The target is a DUF3788 domain-containing protein from Bacillota.

Target sequence: MQEVFPTNQELNEMLGTEKYNVWVGICNLVENLYEMDILRKNTSWNNWKYEHKYRRGGKTLCTLYAKDNCFCIQIIFGKDERAKFENEQHTYSDEIQSIYNNSTTYHDGKWMYFEPVNSLLEDIQKLLHIKRLPNKK

Starting nanobody, numbered sequentially along the chain: EVQLVESGGGLVQPGGSLRLSCTASGMDGIVEFMGWYRQAPGNQRELAATISSDGDTYYADSVKGRFTISRDKNTVYLQMNSLKPEDTAVYYCHLAAWYPGLGTLDYWGQGTQVTVSS

Structure prediction before any mutation:
């Protein structure tokens, strides 16, 4: 059974307005600063079935995963990116520091997931900046 | 509740091939990796092959070039070619999934025997 990625209205209904506004805030942040491809798909292998990925040149900036009533952001830091974060870690909120310190490192990549809220948007921008310099004017 | 249903395995001659499959269901988290670990008698369980949610593959050096992991929806396959006696082991399907508030949890299948013998 093939499912289509939700419309904005469907996503708003799925997430609720508060979480949908955070989702839109993240999407606007990325799309205003970065020229990225947007890959949307329905994954069949877990309940977090709606995937919205920002990727370019074979490199993923971040991924949003959604299901009923929630979504999370995935950011993966390679070795050099982890070193950059650790050098400036004290400038991030306690929540981001905790997420980083408790995230698992696989094959040179630390896989960070969290459920974002508006107060974390500035931290999210800083995390993305570690991965890629903005390339929109 | 996560369930891992394995199939494949059996007895094969050196140089032969086998194909393992593992189908996952009941995942309420975000699947990070799915693949196989193997354990020969008297040894520790070791990674054979795994595939990430992004489709990146990772292989033990001992199986590179001979084993191929692939995914179709919620099923992963391990194609094992040019099998050697040292590949004899119980192969366990493995799934790693992330859950809000809990972090990453590991799940294991019951195991399937692969025996390479003349």
């Amino acid at each position: 059974m093939q499912e289509v990625f939700p419309t904005n209205q469907e996503l708003n209904e799925m997430l609720g307005t508060e979480k949908y506004n955070v989702w839109v805030g993240i999407c606007n942040l990325v799309e205003n600063l970065y020229e990225m491809d947007i890959l949307r798909k329905n994954t069949s292998w877990n309940n977090w079935k709606y995937e919205h990925k920002y990727r370019r040149g074979g490199k993923t900036l971040c991924t949003l995963y959604a299901k009923d009533n929630c979504f999370c952001i995935q950011i993966i830091f390679g070795k050099d990116e982890r070193a950059k974060f650790e050098n400036e870690q004290h400038t991030y909120s306690d929540e981001i520091q905790s997420i980083y310190n408790n995230s698992t490192t696989y094959h040179d990549g630390k896989w960070m997931y969290f459920e974002p809220v508006n107060s974390l948007l500035e931290d999210i921008q800083k995390l993305l900046h570690i991965k890629r310099l903005p390339n929109k004017k | 509740e996560v369930q891992l249903v394995e199939s494949g395995g059996g007895l094969v001659q050196p140089g032969g091939s086998l194909r393992l499959s593992c189908t996952a269901s009941g995942m309420d988290g975000i699947v990070e990796f799915m693949g196989w670990y193997r354990q020969a008698p008297g040894n520790q369980r070791e990674l054979a092959a795994t595939i990430s949610s992004d489709g990146d593959t990772y292989y033990a050096d001992s199986v590179k070039g001979r084993f191929t992991i692939s995914r179709d929806k919620n099923t992963v396959y391990l194609q094992m070619n040019s099998l050697k006696p040292e590949d004899t082991a119980v192969y366990y399907c493995h799934l790693a999934a992330w859950y809000p508030g809990l972090g990453t949890l590991d799940y294991w299948g019951q195991g399937t025997q692969v025996t390479v013998s003349s």

All structures and binding outcomes here are computational predictions, and none has been measured.

The first round pairs D28L in the binder's CDR1 with S53T in CDR2. Asp28 hydrogen-bonds to the target's Asn47, and Ser53 rests against its Trp45. The pair is predicted to be neutral, so the starting nanobody remains the reference, the best design so far. Leu28 meets target Trp45 and Asn46 and holds Asn47 through the backbone, while Thr53 lies against target Trp111. Such gains may offset losses, including binder Glu32's hydrogen bond to target Tyr106.

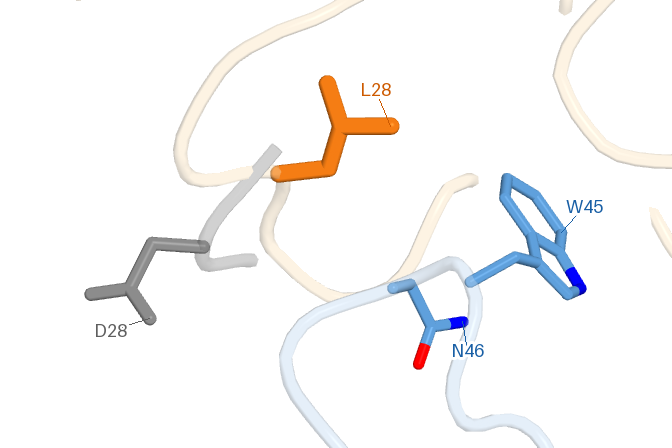
D28L near target Trp45 and Asn46, with the old binder laid onto the new pose (old side chain gray, new one orange, target residues blue). Only one of the repeated predictions is pictured each time, with dashes for its possible hydrogen bonds; the discussion ignores those that don't recur across predictions.

Next, S53Y replaces the small serine beside target Trp45 with an aromatic residue. Predicted affinity is about the same, and the reference stands. Tyrosine additionally reaches target Asn46 and Tyr65, but more contact brings no evident benefit.

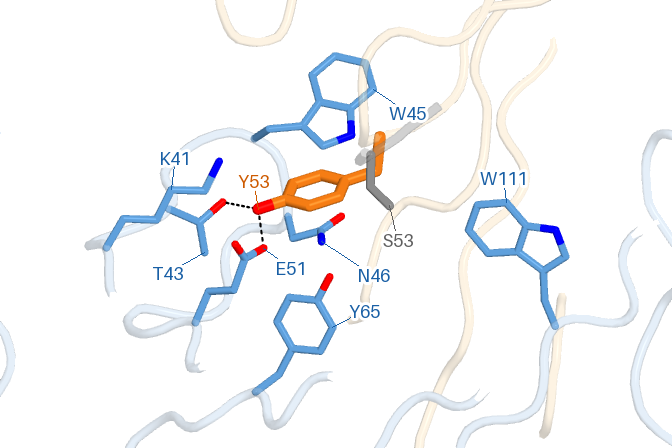
S53Y among target residues including Trp45, Asn46 and Tyr65.

Round three combines F33Y and W98L. Phe33 in CDR1 lies against target Tyr106 and Trp111, and Trp98 in CDR3 against target Cys72 and Tyr113. The variant is a far poorer predicted binder and is dropped. It cannot be placed reliably on the target, and this round alone cannot separate the two substitutions.

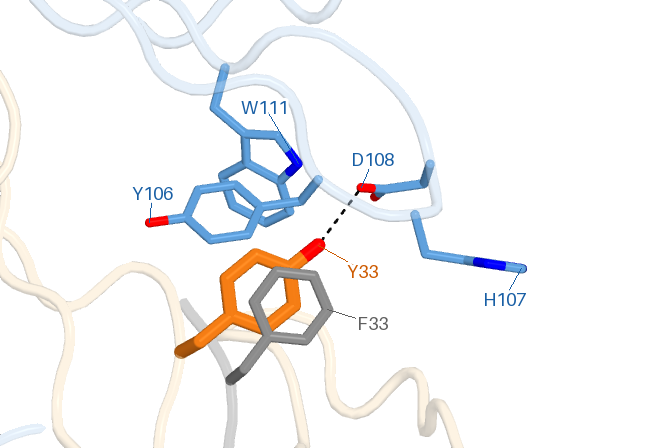
F33Y beside target Tyr106, His107, Asp108 and Trp111.

D54N removes the charge from a CDR2 aspartate that forms a salt bridge with target Lys53. It is predicted to be neutral and is not kept. Asparagine hydrogen-bonds to the same lysine, which may be an adequate replacement.

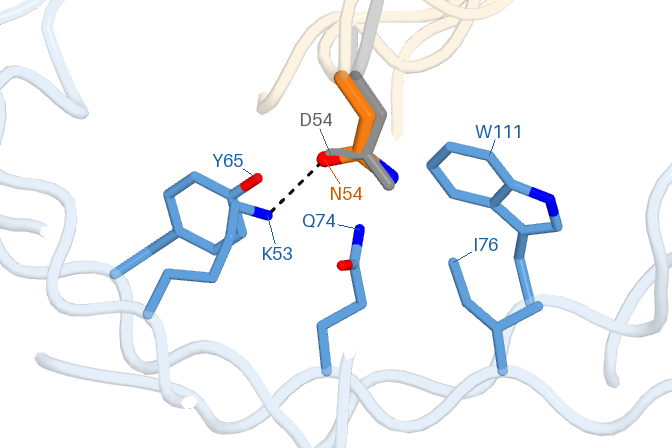
D54N with target Lys53, Ile76 and Trp111.

E32D and I51K come together. Glu32 in CDR1 hydrogen-bonds to target Tyr106 and nestles against that ring, Trp111 and Tyr113, while Ile51 in CDR2 only grazes target Trp45. Predicted affinity increases, and both substitutions enter the reference. Asp32 hydrogen-bonds to Tyr113 as well as Tyr106, whereas Lys51 makes no lasting target contact. Binder Asp54 also gains a salt bridge to target Arg55 and a hydrogen bond to target Thr60. The shorter acid plausibly fits the tyrosine hydroxyls better, but the gain belongs to the pair.

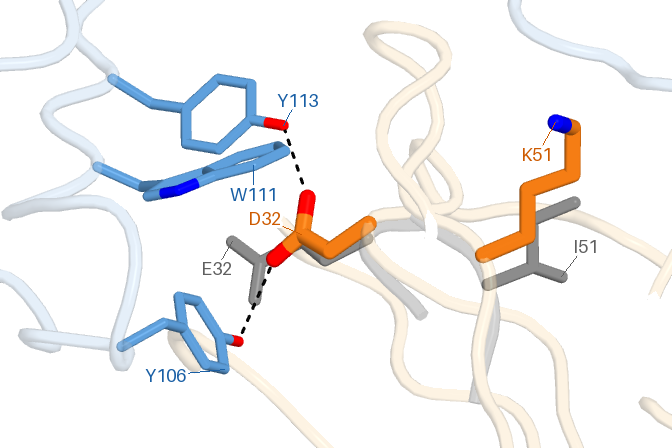
E32D and I51K, with target Tyr106, Trp111 and Tyr113.

D54G strips away the side chain that now engages target Lys53, Arg55 and Thr60. Predicted affinity hardly moves, and the reference keeps Asp54. Glycine replaces none of these interactions, so the contacts do not explain why the loss is tolerated.

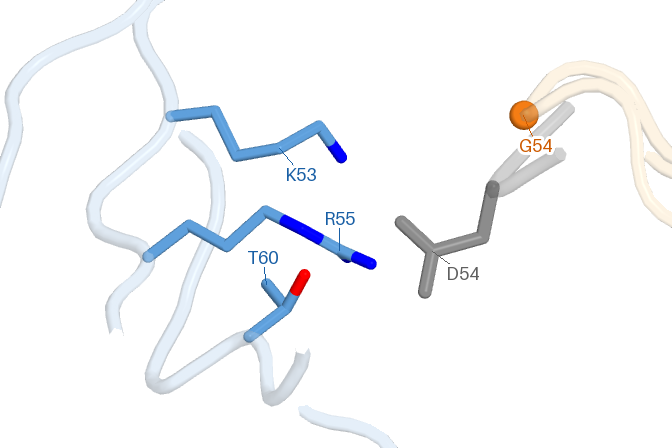
D54G near target Lys53, Arg55 and Thr60.

Round seven reverses that same aspartate's charge with D54K and adds G29S in CDR1, where the glycine backbone hydrogen-bonds to target Asn46. This design is expected to be a much weaker binder and is set aside. No dependable model of the complex emerges. Lysine may be repelled by target Lys53 and Arg55, or serine may disturb a backbone shape that needs glycine.

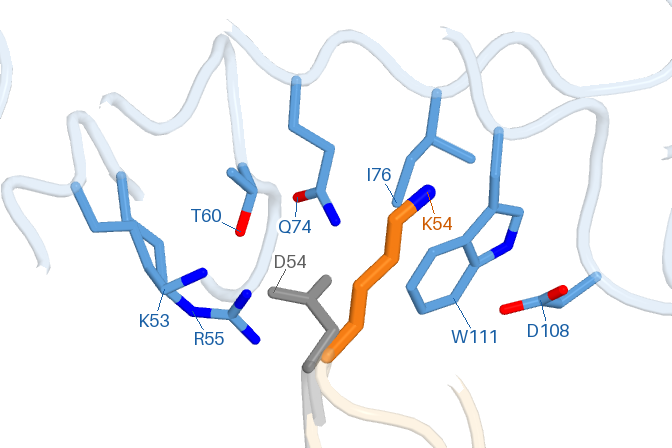
D54K laid onto the earlier design's pose, near target Lys53, Arg55 and Thr60.

In CDR3, P100D changes a proline that leans on target Trp48. Predicted affinity decreases sharply, so the proline stays. The variant's binding position is uncertain, but an acid may be unwelcome beside a hydrophobic ring and the target's nearby Glu115.

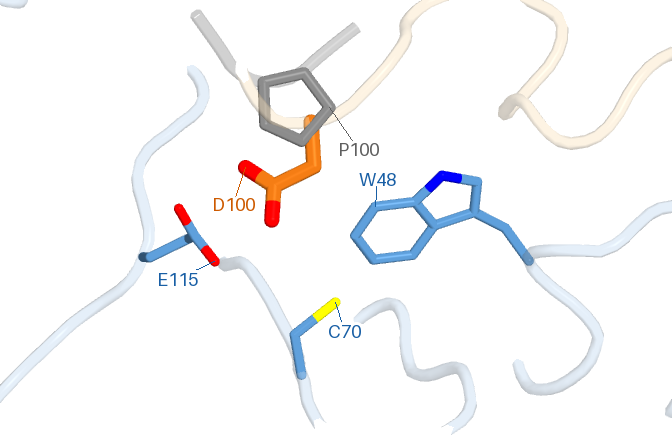
P100D laid onto the earlier design's pose, with target Trp48, Cys70 and Glu115.

F33S removes the ring that sits against target Tyr106 and Trp111. The substitution is predicted to be deleterious and is rejected. Serine only brushes Tyr106, and binder Asp54 loses its links to target Arg55 and Thr60. Serine is probably too small to cover this aromatic surface.

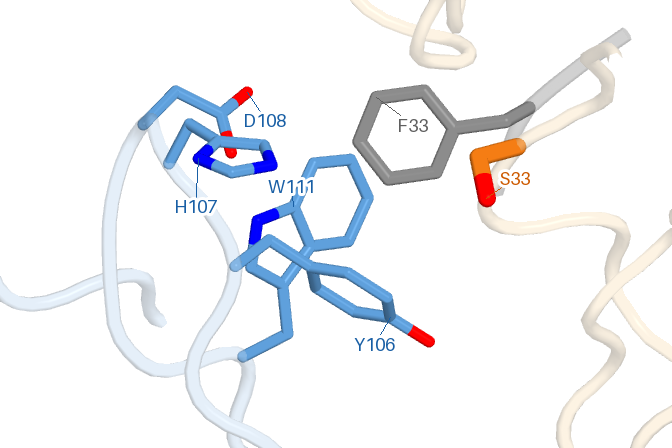
F33S with target Tyr106, His107, Asp108 and Trp111.

W98L now appears alone, replacing the tryptophan that contacts target Cys72 and Tyr113. The result is a far poorer predicted binder, and the reference is unchanged. There is no trustworthy complex to inspect, though leucine presumably cannot supply the broad, flat face of an indole. This substitution could by itself account for the drop in round three, leaving the effect of F33Y unknown.

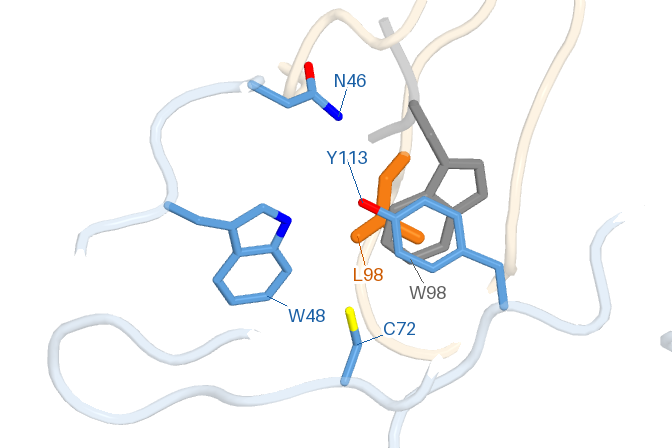
W98L near target Asn46, Trp48, Cys72 and Tyr113.

F33R puts a long, positively charged side chain in place of the phenylalanine on target Tyr106 and Trp111. It is predicted to be beneficial and joins the reference. Arginine keeps contact with both rings and adds a salt bridge to target Asp108, although binder Asp28 and Asp54 lose some polar contacts. Taken with the serine result, this suggests that the site rewards a side chain large enough to cover the aromatics, and more so if it also complements the neighboring acid.

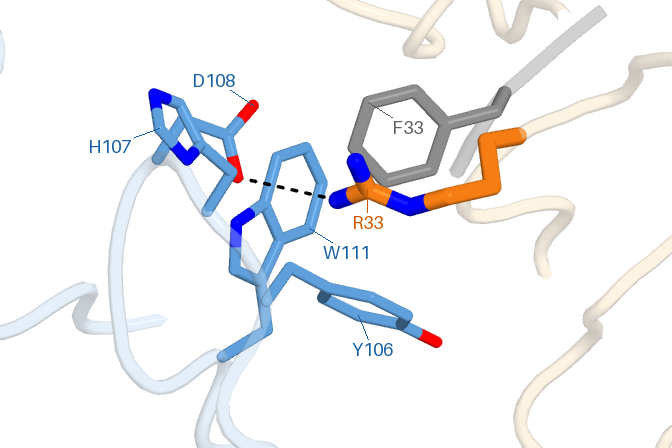
F33R beside target Tyr106, His107, Asp108 and Trp111.

S53Y returns in this new background, where Ser53 makes only glancing contact with target Trp111. Predicted affinity stays level, and serine is retained. The tyrosine settles against target Thr43 and Trp45, but added bulk here again seems to contribute little.

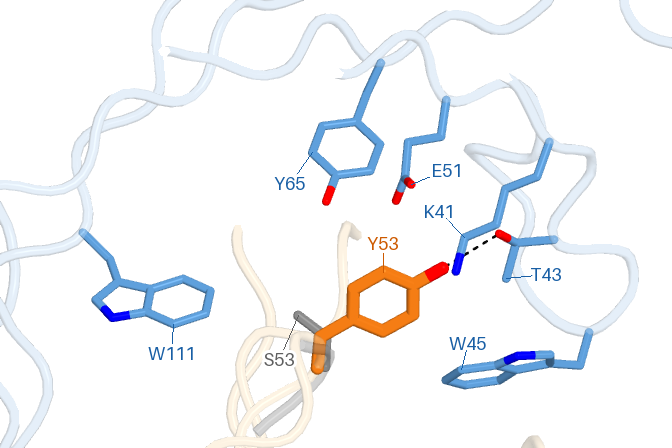
S53Y among target residues including Thr43, Trp45 and Trp111.

Round thirteen introduces D32P and D54P. Asp32 hydrogen-bonds to target Tyr106 and Tyr113, and Asp54 pairs with target Lys53. Predicted affinity decreases steeply, and neither proline is kept. Pro32 touches target Trp111 and Tyr113 without the hydrogen bonds, and Pro54 meets target Lys41. Binder Asp56 picks up salt bridges to target Lys53 and Arg55, evidently not enough to compensate. Lost hydrogen bonds or constrained loops could each be responsible.

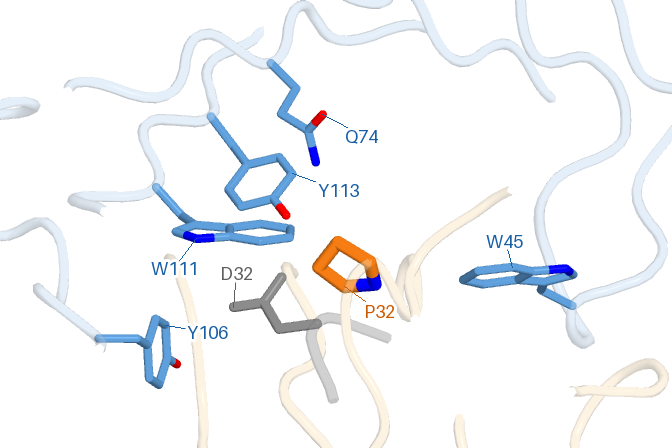
D32P near target Tyr106, Trp111 and Tyr113.

P100L exchanges the CDR3 proline, now against target Trp48 and Glu115, for leucine. This is a better predicted binder and becomes the reference. Leu100 contacts only Glu115, while binder Asp28 regains its hydrogen bond to target Asn47 and framework Asn74 replaces Arg71 against target Trp45. The local contacts offer no clear explanation, though releasing proline's backbone constraint without adding a negative charge may help the loop settle.

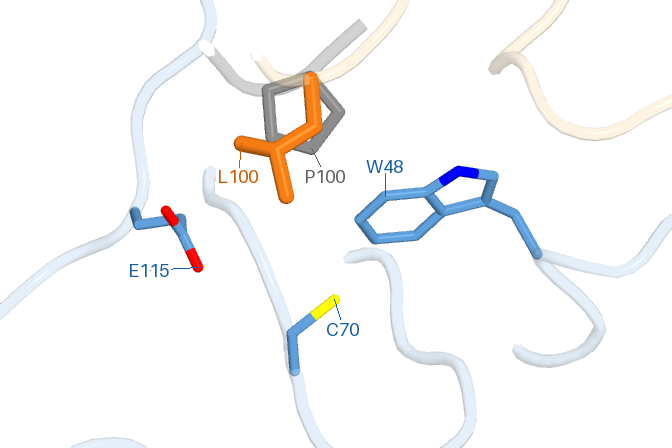
P100L with target Trp48, Cys70 and Glu115.

D32E restores the longer acid where Asp32 hydrogen-bonds to target Tyr106 and Tyr113. The reversal is predicted to be neutral, so Asp32 remains. Glutamate makes the same hydrogen bonds here. Either length appears to serve in this background, which cautions against crediting round five to E32D alone.

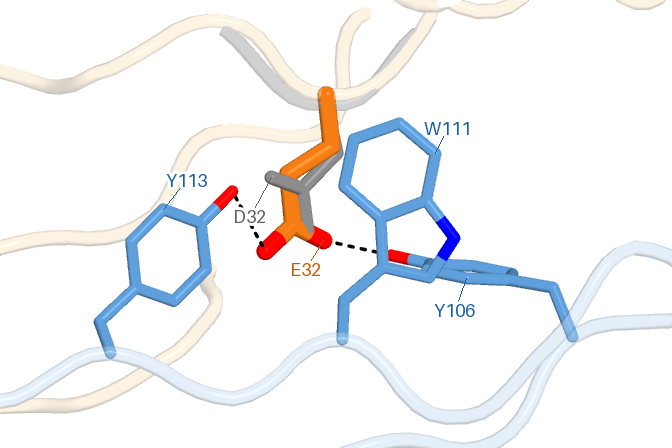
D32E beside target Tyr106, Trp111 and Tyr113.

D32L swaps the same aspartate, seated among target Tyr106, Trp111 and Tyr113, for a nonpolar residue of similar shape. The variant is expected to be a far weaker binder and is discarded. Leucine still lies against these rings but cannot hydrogen-bond to the tyrosine hydroxyls, suggesting that the polar interactions are what make an acid valuable here.

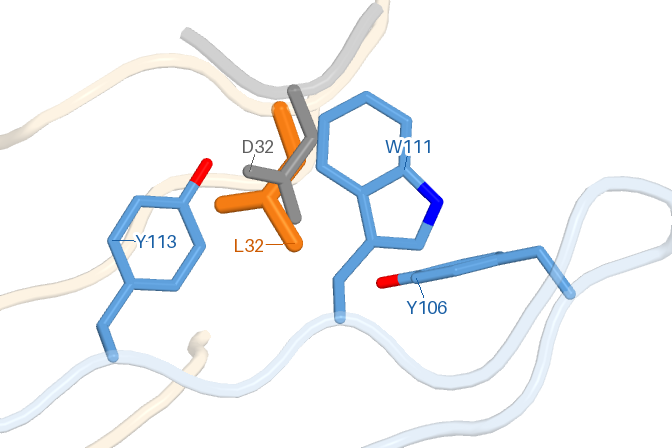
D32L with target Tyr106, Trp111 and Tyr113.

The best design overall carries E32D, F33R, I51K and P100L. It is a far better predicted binder than the starting nanobody, and its interface is modelled with confidence.

Final sequence: EVQLVESGGGLVQPGGSLRLSCTASGMDGIVDRMGWYRQAPGNQRELAATKSSDGDTYYADSVKGRFTISRDKNTVYLQMNSLKPEDTAVYYCHLAAWYLGLGTLDYWGQGTQVTVSS

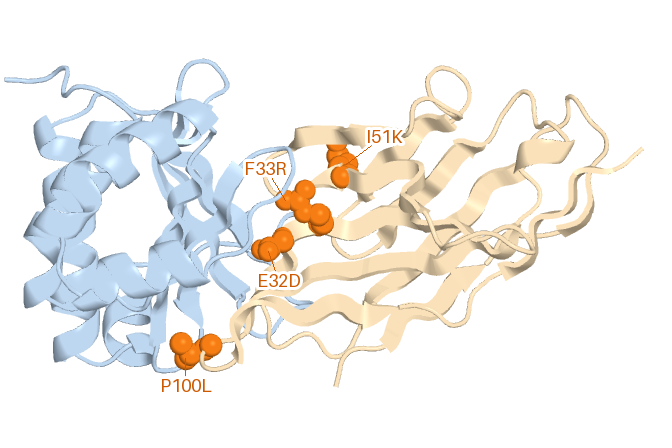
The final complex, with the target pale blue, the binder pale orange and the side chains that differ from the start as orange spheres.

The predictions favor a binder that covers the target's aromatic patch of Tyr106, Trp111 and Tyr113 while satisfying the polar groups around it. That means aspartate or glutamate at binder position 32 to accept hydrogen bonds from the tyrosines, arginine at 33 to lie against the rings and reach target Asp108, and tryptophan at 98 against target Trp48, Cys72 and Tyr113. Leucine is the best residue tried at 100. Alongside these, binder residues 27 to 31 run along the target loop from Trp45 to Trp48.

Binder position 53 tolerates tyrosine, and 54 tolerates asparagine or glycine, without predicted gain. The predictions argue against leucine at 32 or 98, serine at 33, and aspartate at 100 near target Glu115. They also disfavor prolines at 32 and 54 together, and lysine at 54 combined with serine at 29.